The target is lysozyme from an unclassified Methylobacterium.

Target sequence: MQTSRSGILFIACREALVLTAYADGPHPSIGFGSNNPKLKVGDKITAKAAFDLLKDDIAKRESVLNKALKVPVTQQVWDACMSLHFNTGSRYIWDVVKLINAGDIEGAANLFPECDRNLAGEQKTGLHKRRLLEQTMFRSGEYGALDPIPYWPGDPRTTRMQQYYVQEGDLDV

Starting nanobody: QVQLQESGGGLVQAGGSLRLSCAASGNISRLFSMGWYRQAPGKEREFVAAIADDIPPEYADSVKGRFTISRDNAKNTVYLQMNSLKPEDTAVYYCASFVLRYWGQGTQVTVSS

Modelled complex:
């Protein structure tokens, strides 16, 4: 199963877009939270390249999620699980999938608001709000606004947030 | 109440090996997935490996091919086999179950050059 166009745009809106690499932990970050050790602060990419990186990052996680799910799921359930997996890595997603595989779909939905802590164990209001949006998508198929995407010309700490309006070819192969 | 206890840390030379253990006890009926995380001095805590029933284990890119996570459900114990250790692997290693909000106390791993 693959993440839908709406699912990709949901993730893009929650990760936000940065087109100039900035210092962020052990390696610079660019695009929708992509990083690598060869990236240099100040490197630039196009919006199309940022979407290509996002699709590649999503595809890696799709392989693992496809192996983990033992029952059919709707596109909205898949997209919600993918957004959680993308945002939190392996911290929460497998407990959600365990409940889905057991047929406890409502229990799986109820778990999303609990998945709201950073690696230090601190509850974060921004994570909690995202979990509630993912829960709504999971339960009802309501994705909310998918355009425009929050956009930062460079370092989010030193630049002002702008809006990026999705272009026709951004998600094309 | 769940308690997680790490063991097996220590001092080892670069290229060496260690095996960490995480023993779980208490009310473990909802203990679905487990992870190993680490925190080096002055750095943020980072993901190392995760294991759950029914799926292949996951690893951080920095440890793939060197570390292996495994689980013994009869002993309620998760292991991290660490091979080809490097000085940059020096950290406190934590076992965790995030949905249950439990962390172990941590075990120190020090890799000398």
């Amino acid at each position: 199963m693959q993440t839908s166009r709406s699912g990709i745009l949901f993730i893009a809106c929650r990760e936000a877009l940065v087109l100039t690499a900035y210092a962020d932990g052990p390696h610079p970050s660019i695009g929708f939270g992509s990083n690598n050790p060869k990236l240099k602060v100040g490197d630039k990419i196009t919006a199309k390249a940022a979407f290509d990186l996002l699709k590649d990052d999503i595809a890696k996680r799709e392989s693992v999620l496809n192996k983990a799910l033992k029952v059919p799921v709707t596109q909205q359930v898949w997209d919600a699980c993918m957004s959680l997996h993308f945002n939190t890595g392996s911290r929460y997603i497998w407990d959600v999938v365990k409940l889905i595989n057991a047929g406890d779909i409502e229990g799986a939905a109820n778990l999303f608001p609990e998945c709201d802590r950073n690696l230090a164990g601190e509850q974060k209001t921004g994570l909690h709000k995202r979990r509630l949006l993912e829960q709504t998508m999971f339960r009802s198929g309501e994705y909310g606004a998918l355009d425009p995407i929050p956009y930062w010309p460079g370092d989010p700490r030193t630049t002002r947030m702008q809006q990026y309006y999705v272009q026709e070819g951004d998600l094309d192969v | 109440q769940v308690q997680l206890q790490e063991s097996g840390g220590g001092l080892v030379q670069a290229g060496g090996s260690l095996r960490l253990s995480c023993a779980a006890s208490g009310n473990i009926s909802r203990l679905f997935s487990m992870g190993w995380y680490r925190q080096a001095p002055g750095k943020e805590r980072e993901f190392v490996a995760a294991i759950a029933d029914d799926i292949p284990p996951e690893y951080a890119d920095s440890v793939k091919g060197r570390f292996t996570i495994s689980r013994d459900n009869a002993k309620n114990t998760v292991y991290l086999q660490m091979n080809s250790l490097k000085p940059e692997d020096t950290a406190v290693y934590y076992c965790a179950s995030f949905v249950l909000r439990y962390w172990g106390q941590g075990t120190q791993v020090t890799v000398s050059s």

All structures and binding outcomes here were estimated by computation, and none was measured.

## Trial 1: Valine 99 to asparagine

The starting nanobody was the first template, the design to beat. Its Val99, in the CDR3 loop, touched target Tyr92, Asp95 and Leu111. The asparagine variant was predicted to bind about equally well and was not kept. Asn99 made only glancing contacts, but the binder shifted, and new contacts from its neighbors may have compensated.

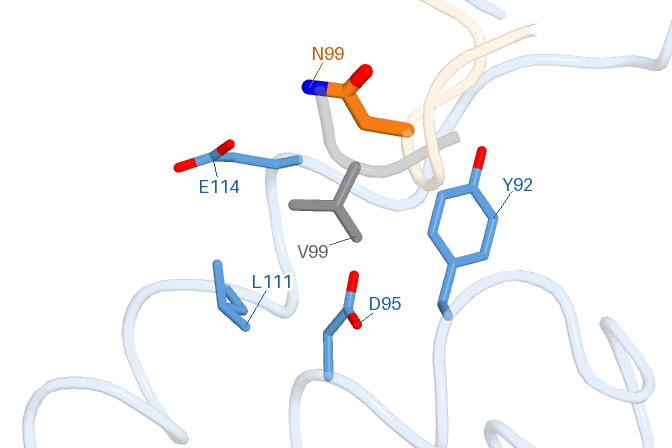
Valine 99 (gray) to asparagine (orange), with target Tyr92, Asp95, Leu111 and Glu114 in blue. Throughout, dashed lines are the polar contacts of just the one model drawn; a bond that most other predictions lack is treated as absent in the text.

## Trial 2: Alanine 52 to valine

Ala52, in CDR2, rested against target Trp94. Valine seemed unfavorable to predicted binding. It also reached target Lys98, but binder Arg101 lost its salt bridge to target Glu114. The extra bulk may have nudged the wider interface.

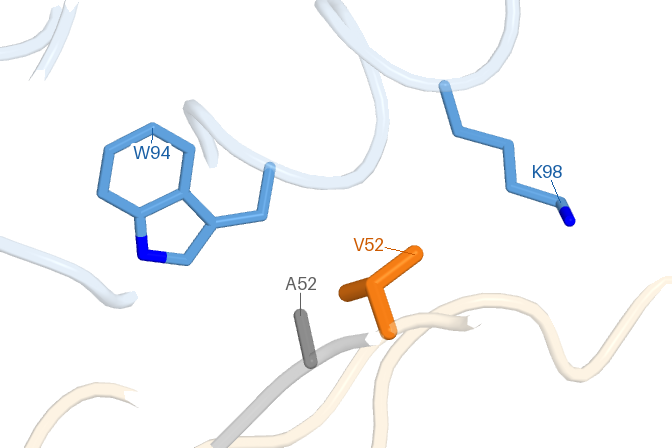
Alanine 52 to valine, with target Trp94 and Lys98.

## Trial 3: Serine 33 to aspartate

Ser33, in CDR1, hydrogen-bonded to target Asp95. With aspartate, recognition was expected to deteriorate sharply. The binder could not be placed reliably, plausibly because two negative charges would now face each other.

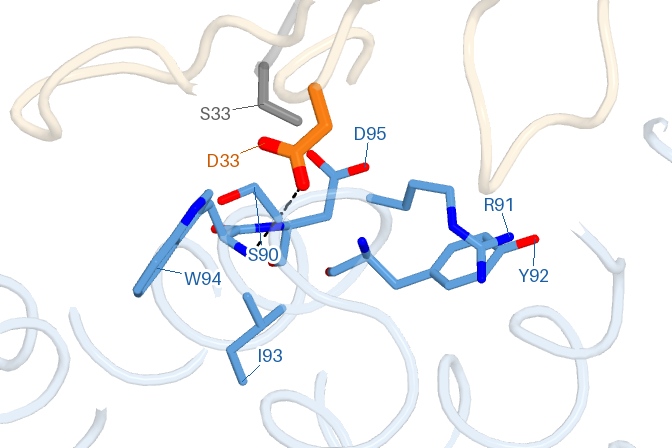
Serine 33 to aspartate, with target Ser90 through Asp95.

## Trial 4: Glutamate 58 to tyrosine

Glu58, in CDR2, hydrogen-bonded to target Ser90. The tyrosine variant was predicted to bind worse. Tyr58 merely grazed that serine, and binder Phe98 lost contact with target Arg91, suggesting that the ring fitted awkwardly.

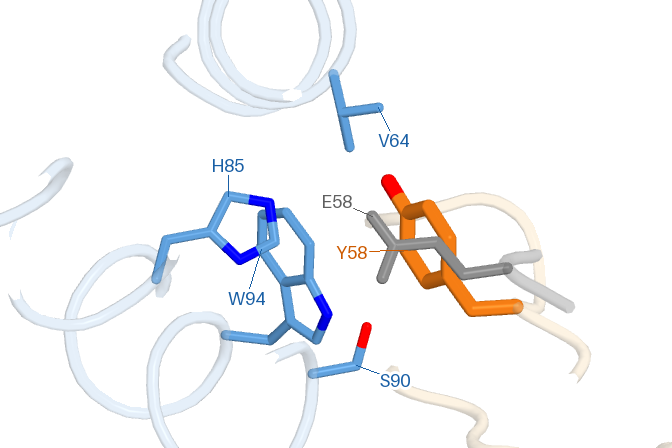
Glutamate 58 to tyrosine, with target Val64, His85, Ser90 and Trp94.

## Trial 5: Isoleucine 55 to aspartate

Ile55, in CDR2, lay against target Ala68 and Trp94. Aspartate appeared highly unfavorable to modelled binding. No convincing bound arrangement emerged, probably because this nonpolar patch could not repay a carboxylate for shedding its water.

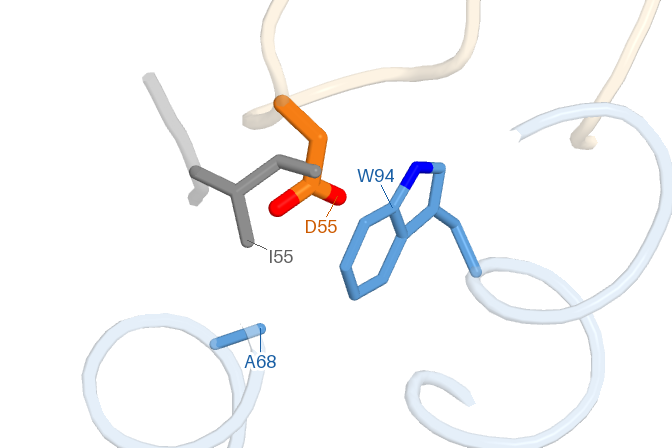
Isoleucine 55 to aspartate, with target Ala68 and Trp94.

## Trial 6: Valine 99 to threonine

Binder Val99, touching target Tyr92, Asp95 and Leu111, became the similarly shaped threonine. Recognition was expected to continue essentially unaltered, so the template stood. Thr99 hydrogen-bonded to Asp95 but lost Tyr92, perhaps an even trade.

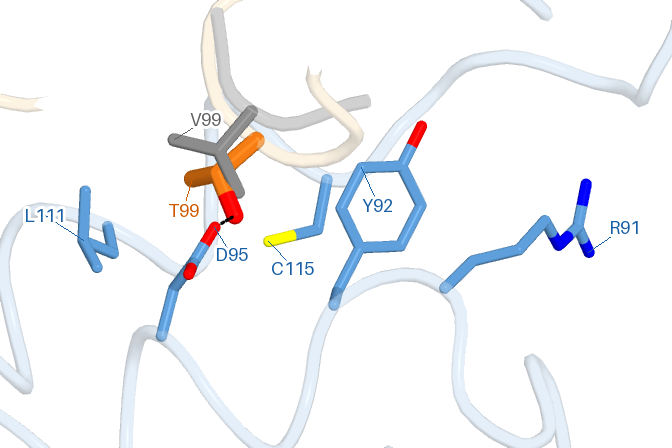
Valine 99 to threonine, with target Tyr92, Asp95 and Leu111.

## Trial 7: Isoleucine 55 to phenylalanine

An aromatic side chain replaced binder Ile55, which touched target Ala68 and Trp94. This variant was predicted to bind better and became the template. Phe55 kept both partners and may have covered them more fully. The binder's framework contacts changed too: Tyr37 traded target Leu119 for Gly121, while Phe47 met target Arg91 and formed a backbone hydrogen bond with Leu119.

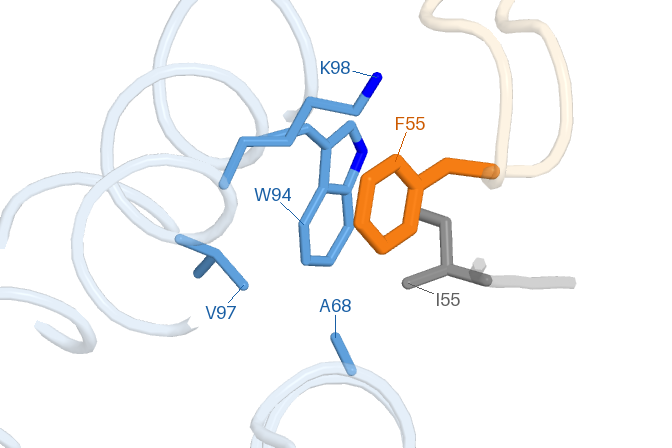
Isoleucine 55 to phenylalanine, with target Ala68, Trp94, Val97 and Lys98.

## Trial 8: Phenylalanine 55 to methionine

The binder's new Phe55, seated on target Ala68 and Trp94, gave way to methionine. The edit seemed favorable to predicted binding, and Met55 entered the template. The contacts were unchanged and did not explain the gain, though a flexible nonpolar chain may follow this surface better than a rigid ring.

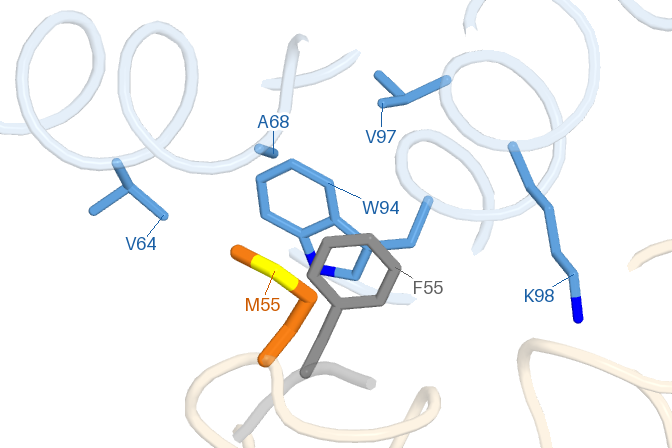
Phenylalanine 55 to methionine, with target Val64, Ala68 and Trp94.

## Trial 9: Phenylalanine 98 to tyrosine

Phe98, in CDR3, leaned on target Arg91 and Tyr92. With tyrosine, recognition was expected to deteriorate greatly. The binder shifted, and the ring left both partners for target Leu111. The original site probably could not accommodate the added hydroxyl.

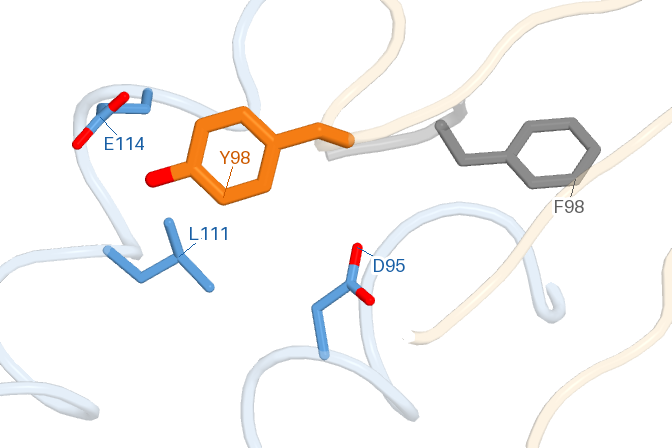
Phenylalanine 98 to tyrosine, with target Asp95, Leu111 and Glu114, and the old binder overlaid on the new pose.

## Trial 10: Leucine 31 to glycine

Leu31, in CDR1, had no lasting contact with the target. The glycine variant was predicted to bind worse. Gly31 skimmed target Asp95 and Lys98, while binder Phe32 lost its contact with that lysine. Glycine's backbone freedom may have loosened the loop.

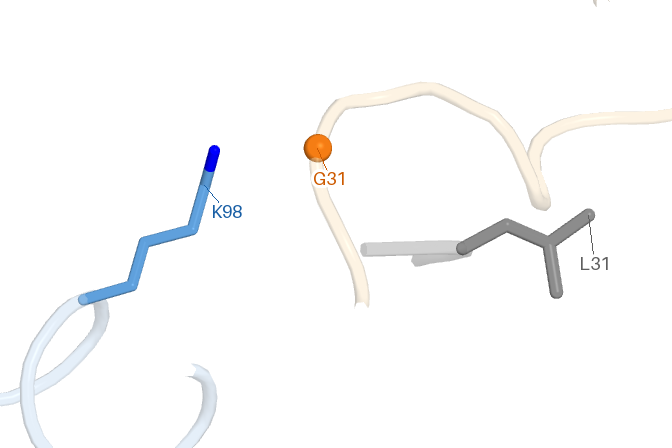
Leucine 31 to glycine, with target Lys98 and the old binder overlaid on the new pose.

## Trial 11: Glutamate 58 to glycine

Binder Glu58 now touched target Gly89 and Ser90, hydrogen-bonding to the serine's backbone. Glycine seemed inconsequential for predicted binding and was not adopted. Only a faint contact with Ser90 remained, suggesting that the hydrogen bond was dispensable.

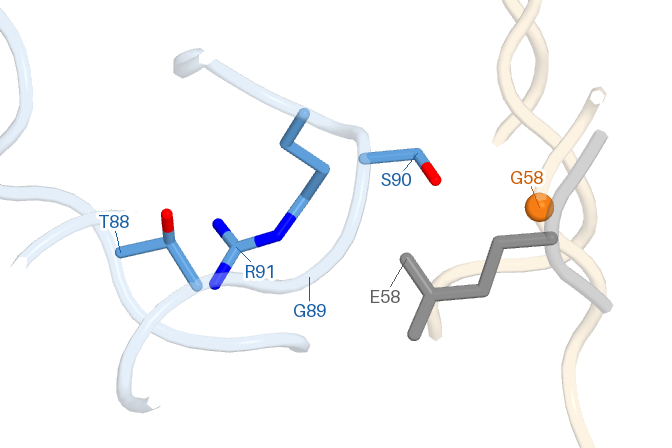
Glutamate 58 to glycine, with target Thr88 through Arg91.

## Trial 12: Valine 99 to arginine

A long, positive side chain replaced binder Val99 against target Tyr92, Asp95 and Leu111. Recognition was expected to fall steeply. Arg99 kept those partners and added salt bridges to target Asp95 and Glu114, but binder Glu44 lost target Ala120. Fitting and partly burying so large a charged group may have cost more than the bridges returned.

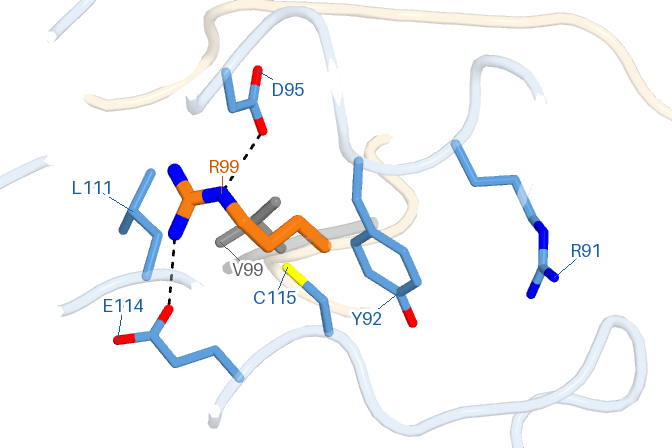
Valine 99 to arginine, with target Tyr92, Asp95, Leu111 and Glu114.

## Trial 13: Aspartate 54 to glycine

Asp54, in CDR2, had no consistent target partner. The glycine variant was predicted to bind about the same, leaving the template unchanged. Gly54 found no partner either, so this position probably contributed little.

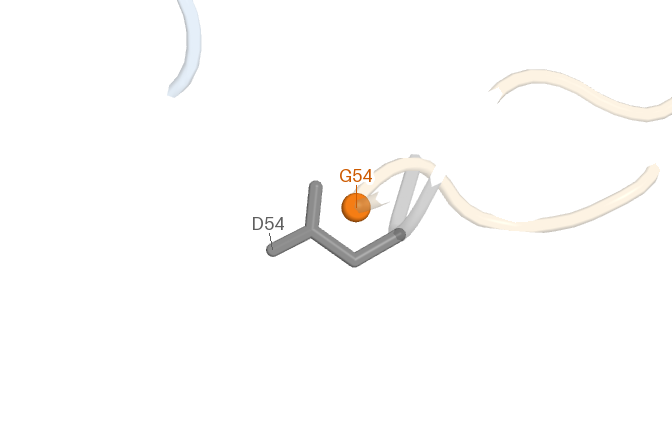
Aspartate 54 to glycine, with no target residue near enough to draw.

## Trial 14: Glutamate 58 to threonine

Threonine replaced binder Glu58, which contacted target Gly89 and Ser90. It appeared strongly unfavorable to computed binding. Thr58 scarcely reached Ser90, and binder Tyr37 and Glu44 lost contacts around target Ala120. Since glycine was tolerated, threonine's branched shape was a likelier cause than the missing hydrogen bond.

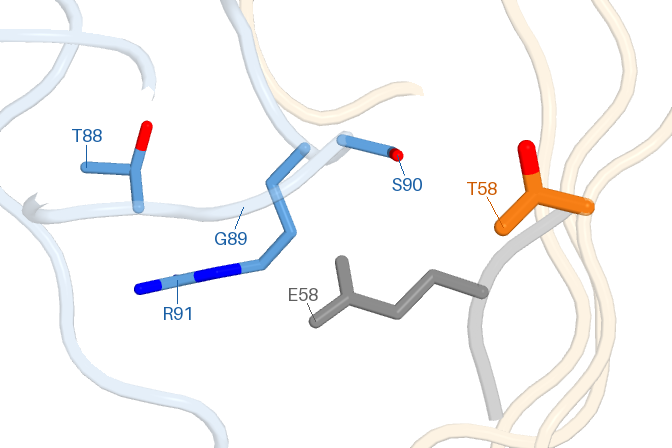
Glutamate 58 to threonine, with target Thr88 through Arg91.

## Trial 15: Phenylalanine 98 to aspartate

Binder Phe98, resting on target Arg91 and Tyr92, became a small acid. Recognition was expected to deteriorate severely. Asp98 held no stable contact, even with the oppositely charged Arg91, and the framework contacts rearranged. Charge apparently could not replace the ring's broad surface.

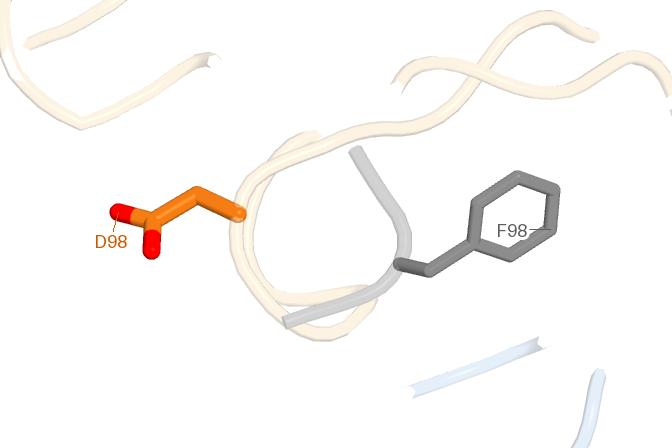
Phenylalanine 98 to aspartate, with the old binder overlaid on the new pose and no target residue near enough to draw.

## Trial 16: Phenylalanine 98 to leucine

Leucine, also nonpolar, replaced binder Phe98 against target Arg91 and Tyr92. This variant was predicted to bind far worse. Leu98 kept Arg91 but lost Tyr92, and binder Phe47 parted from Arg91. The site seemed to need the ring's shape and reach as well as its hydrophobicity.

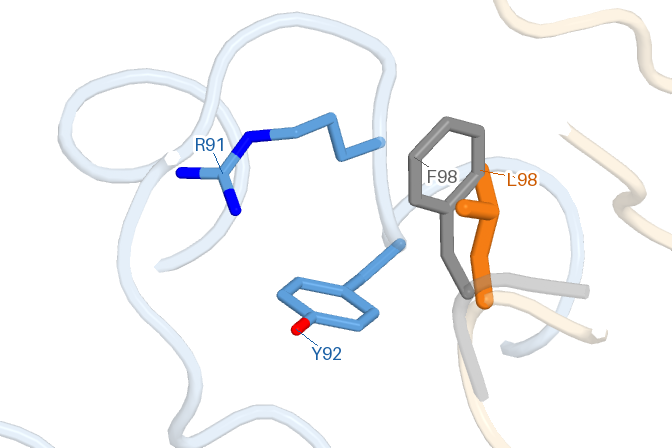
Phenylalanine 98 to leucine, with target Arg91 and Tyr92.

## Trial 17: Serine 33 to threonine

Binder Ser33 hydrogen-bonded to target Asp95 through both backbone and side chain. Threonine seemed favorable to predicted binding and joined the template. Thr33 preserved both bonds and touched target Arg91, while binder Glu58 gained a hydrogen bond to target Ser90. The extra methyl group probably filled a small gap.

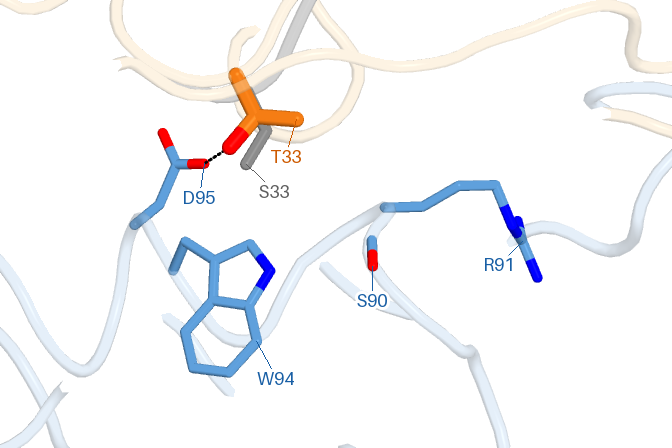
Serine 33 to threonine, with target Ser90, Arg91, Trp94 and Asp95.

## Trial 18: Threonine 33 to tyrosine

Binder Thr33 touched target Arg91 and hydrogen-bonded to Asp95. With tyrosine, recognition was expected to worsen greatly. The binder shifted, and Tyr33 lay against target Ser90 and Arg91 without either bond to Asp95. Its ring was probably too large and held the hydroxyl too far out.

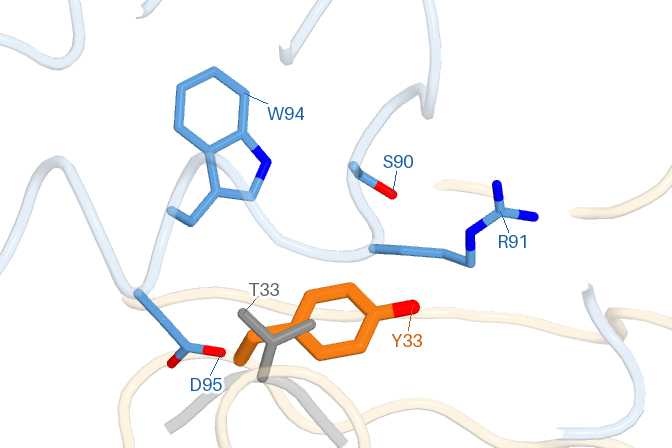
Threonine 33 to tyrosine, with target Ser90, Arg91, Trp94 and Asp95.

## What the predictions favor

The best design came from trial 17. It carried isoleucine 55 to methionine and serine 33 to threonine, and was predicted to bind far better than the starting nanobody.

Final sequence: QVQLQESGGGLVQAGGSLRLSCAASGNISRLFTMGWYRQAPGKEREFVAAIADDMPPEYADSVKGRFTISRDNAKNTVYLQMNSLKPEDTAVYYCASFVLRYWGQGTQVTVSS

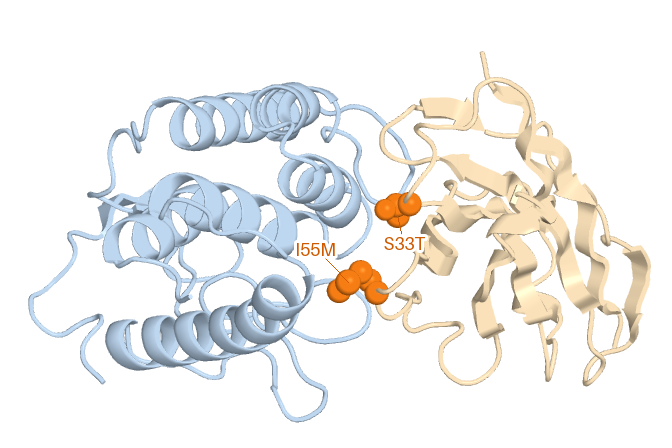
The final complex, with the target pale blue, the binder pale orange, and binder Thr33 and Met55 as orange spheres.

The predictions favor a binder that fits closely around target Ser90 through Asp95. Binder position 33 does best with a small hydroxyl side chain, preferably threonine, facing target Asp95. Position 55 needs a nonpolar group over target Ala68 and Trp94, methionine being the best tried. Position 98 calls for phenylalanine against target Arg91 and Tyr92, while position 99 accepts compact residues, polar or not. Framework contacts with target Leu119 through Gly121, and salt bridges from binder Arg101 to target Glu114 and Asp116, extend the modelled interface, though no edit tested them directly.

In the binder, the predictions argue against aspartate at 33, 55 or 98, tyrosine at 33, 58 or 98, leucine at 98, threonine at 58, glycine at 31, and added bulk at 52 or 99, even when that bulk brings new contacts.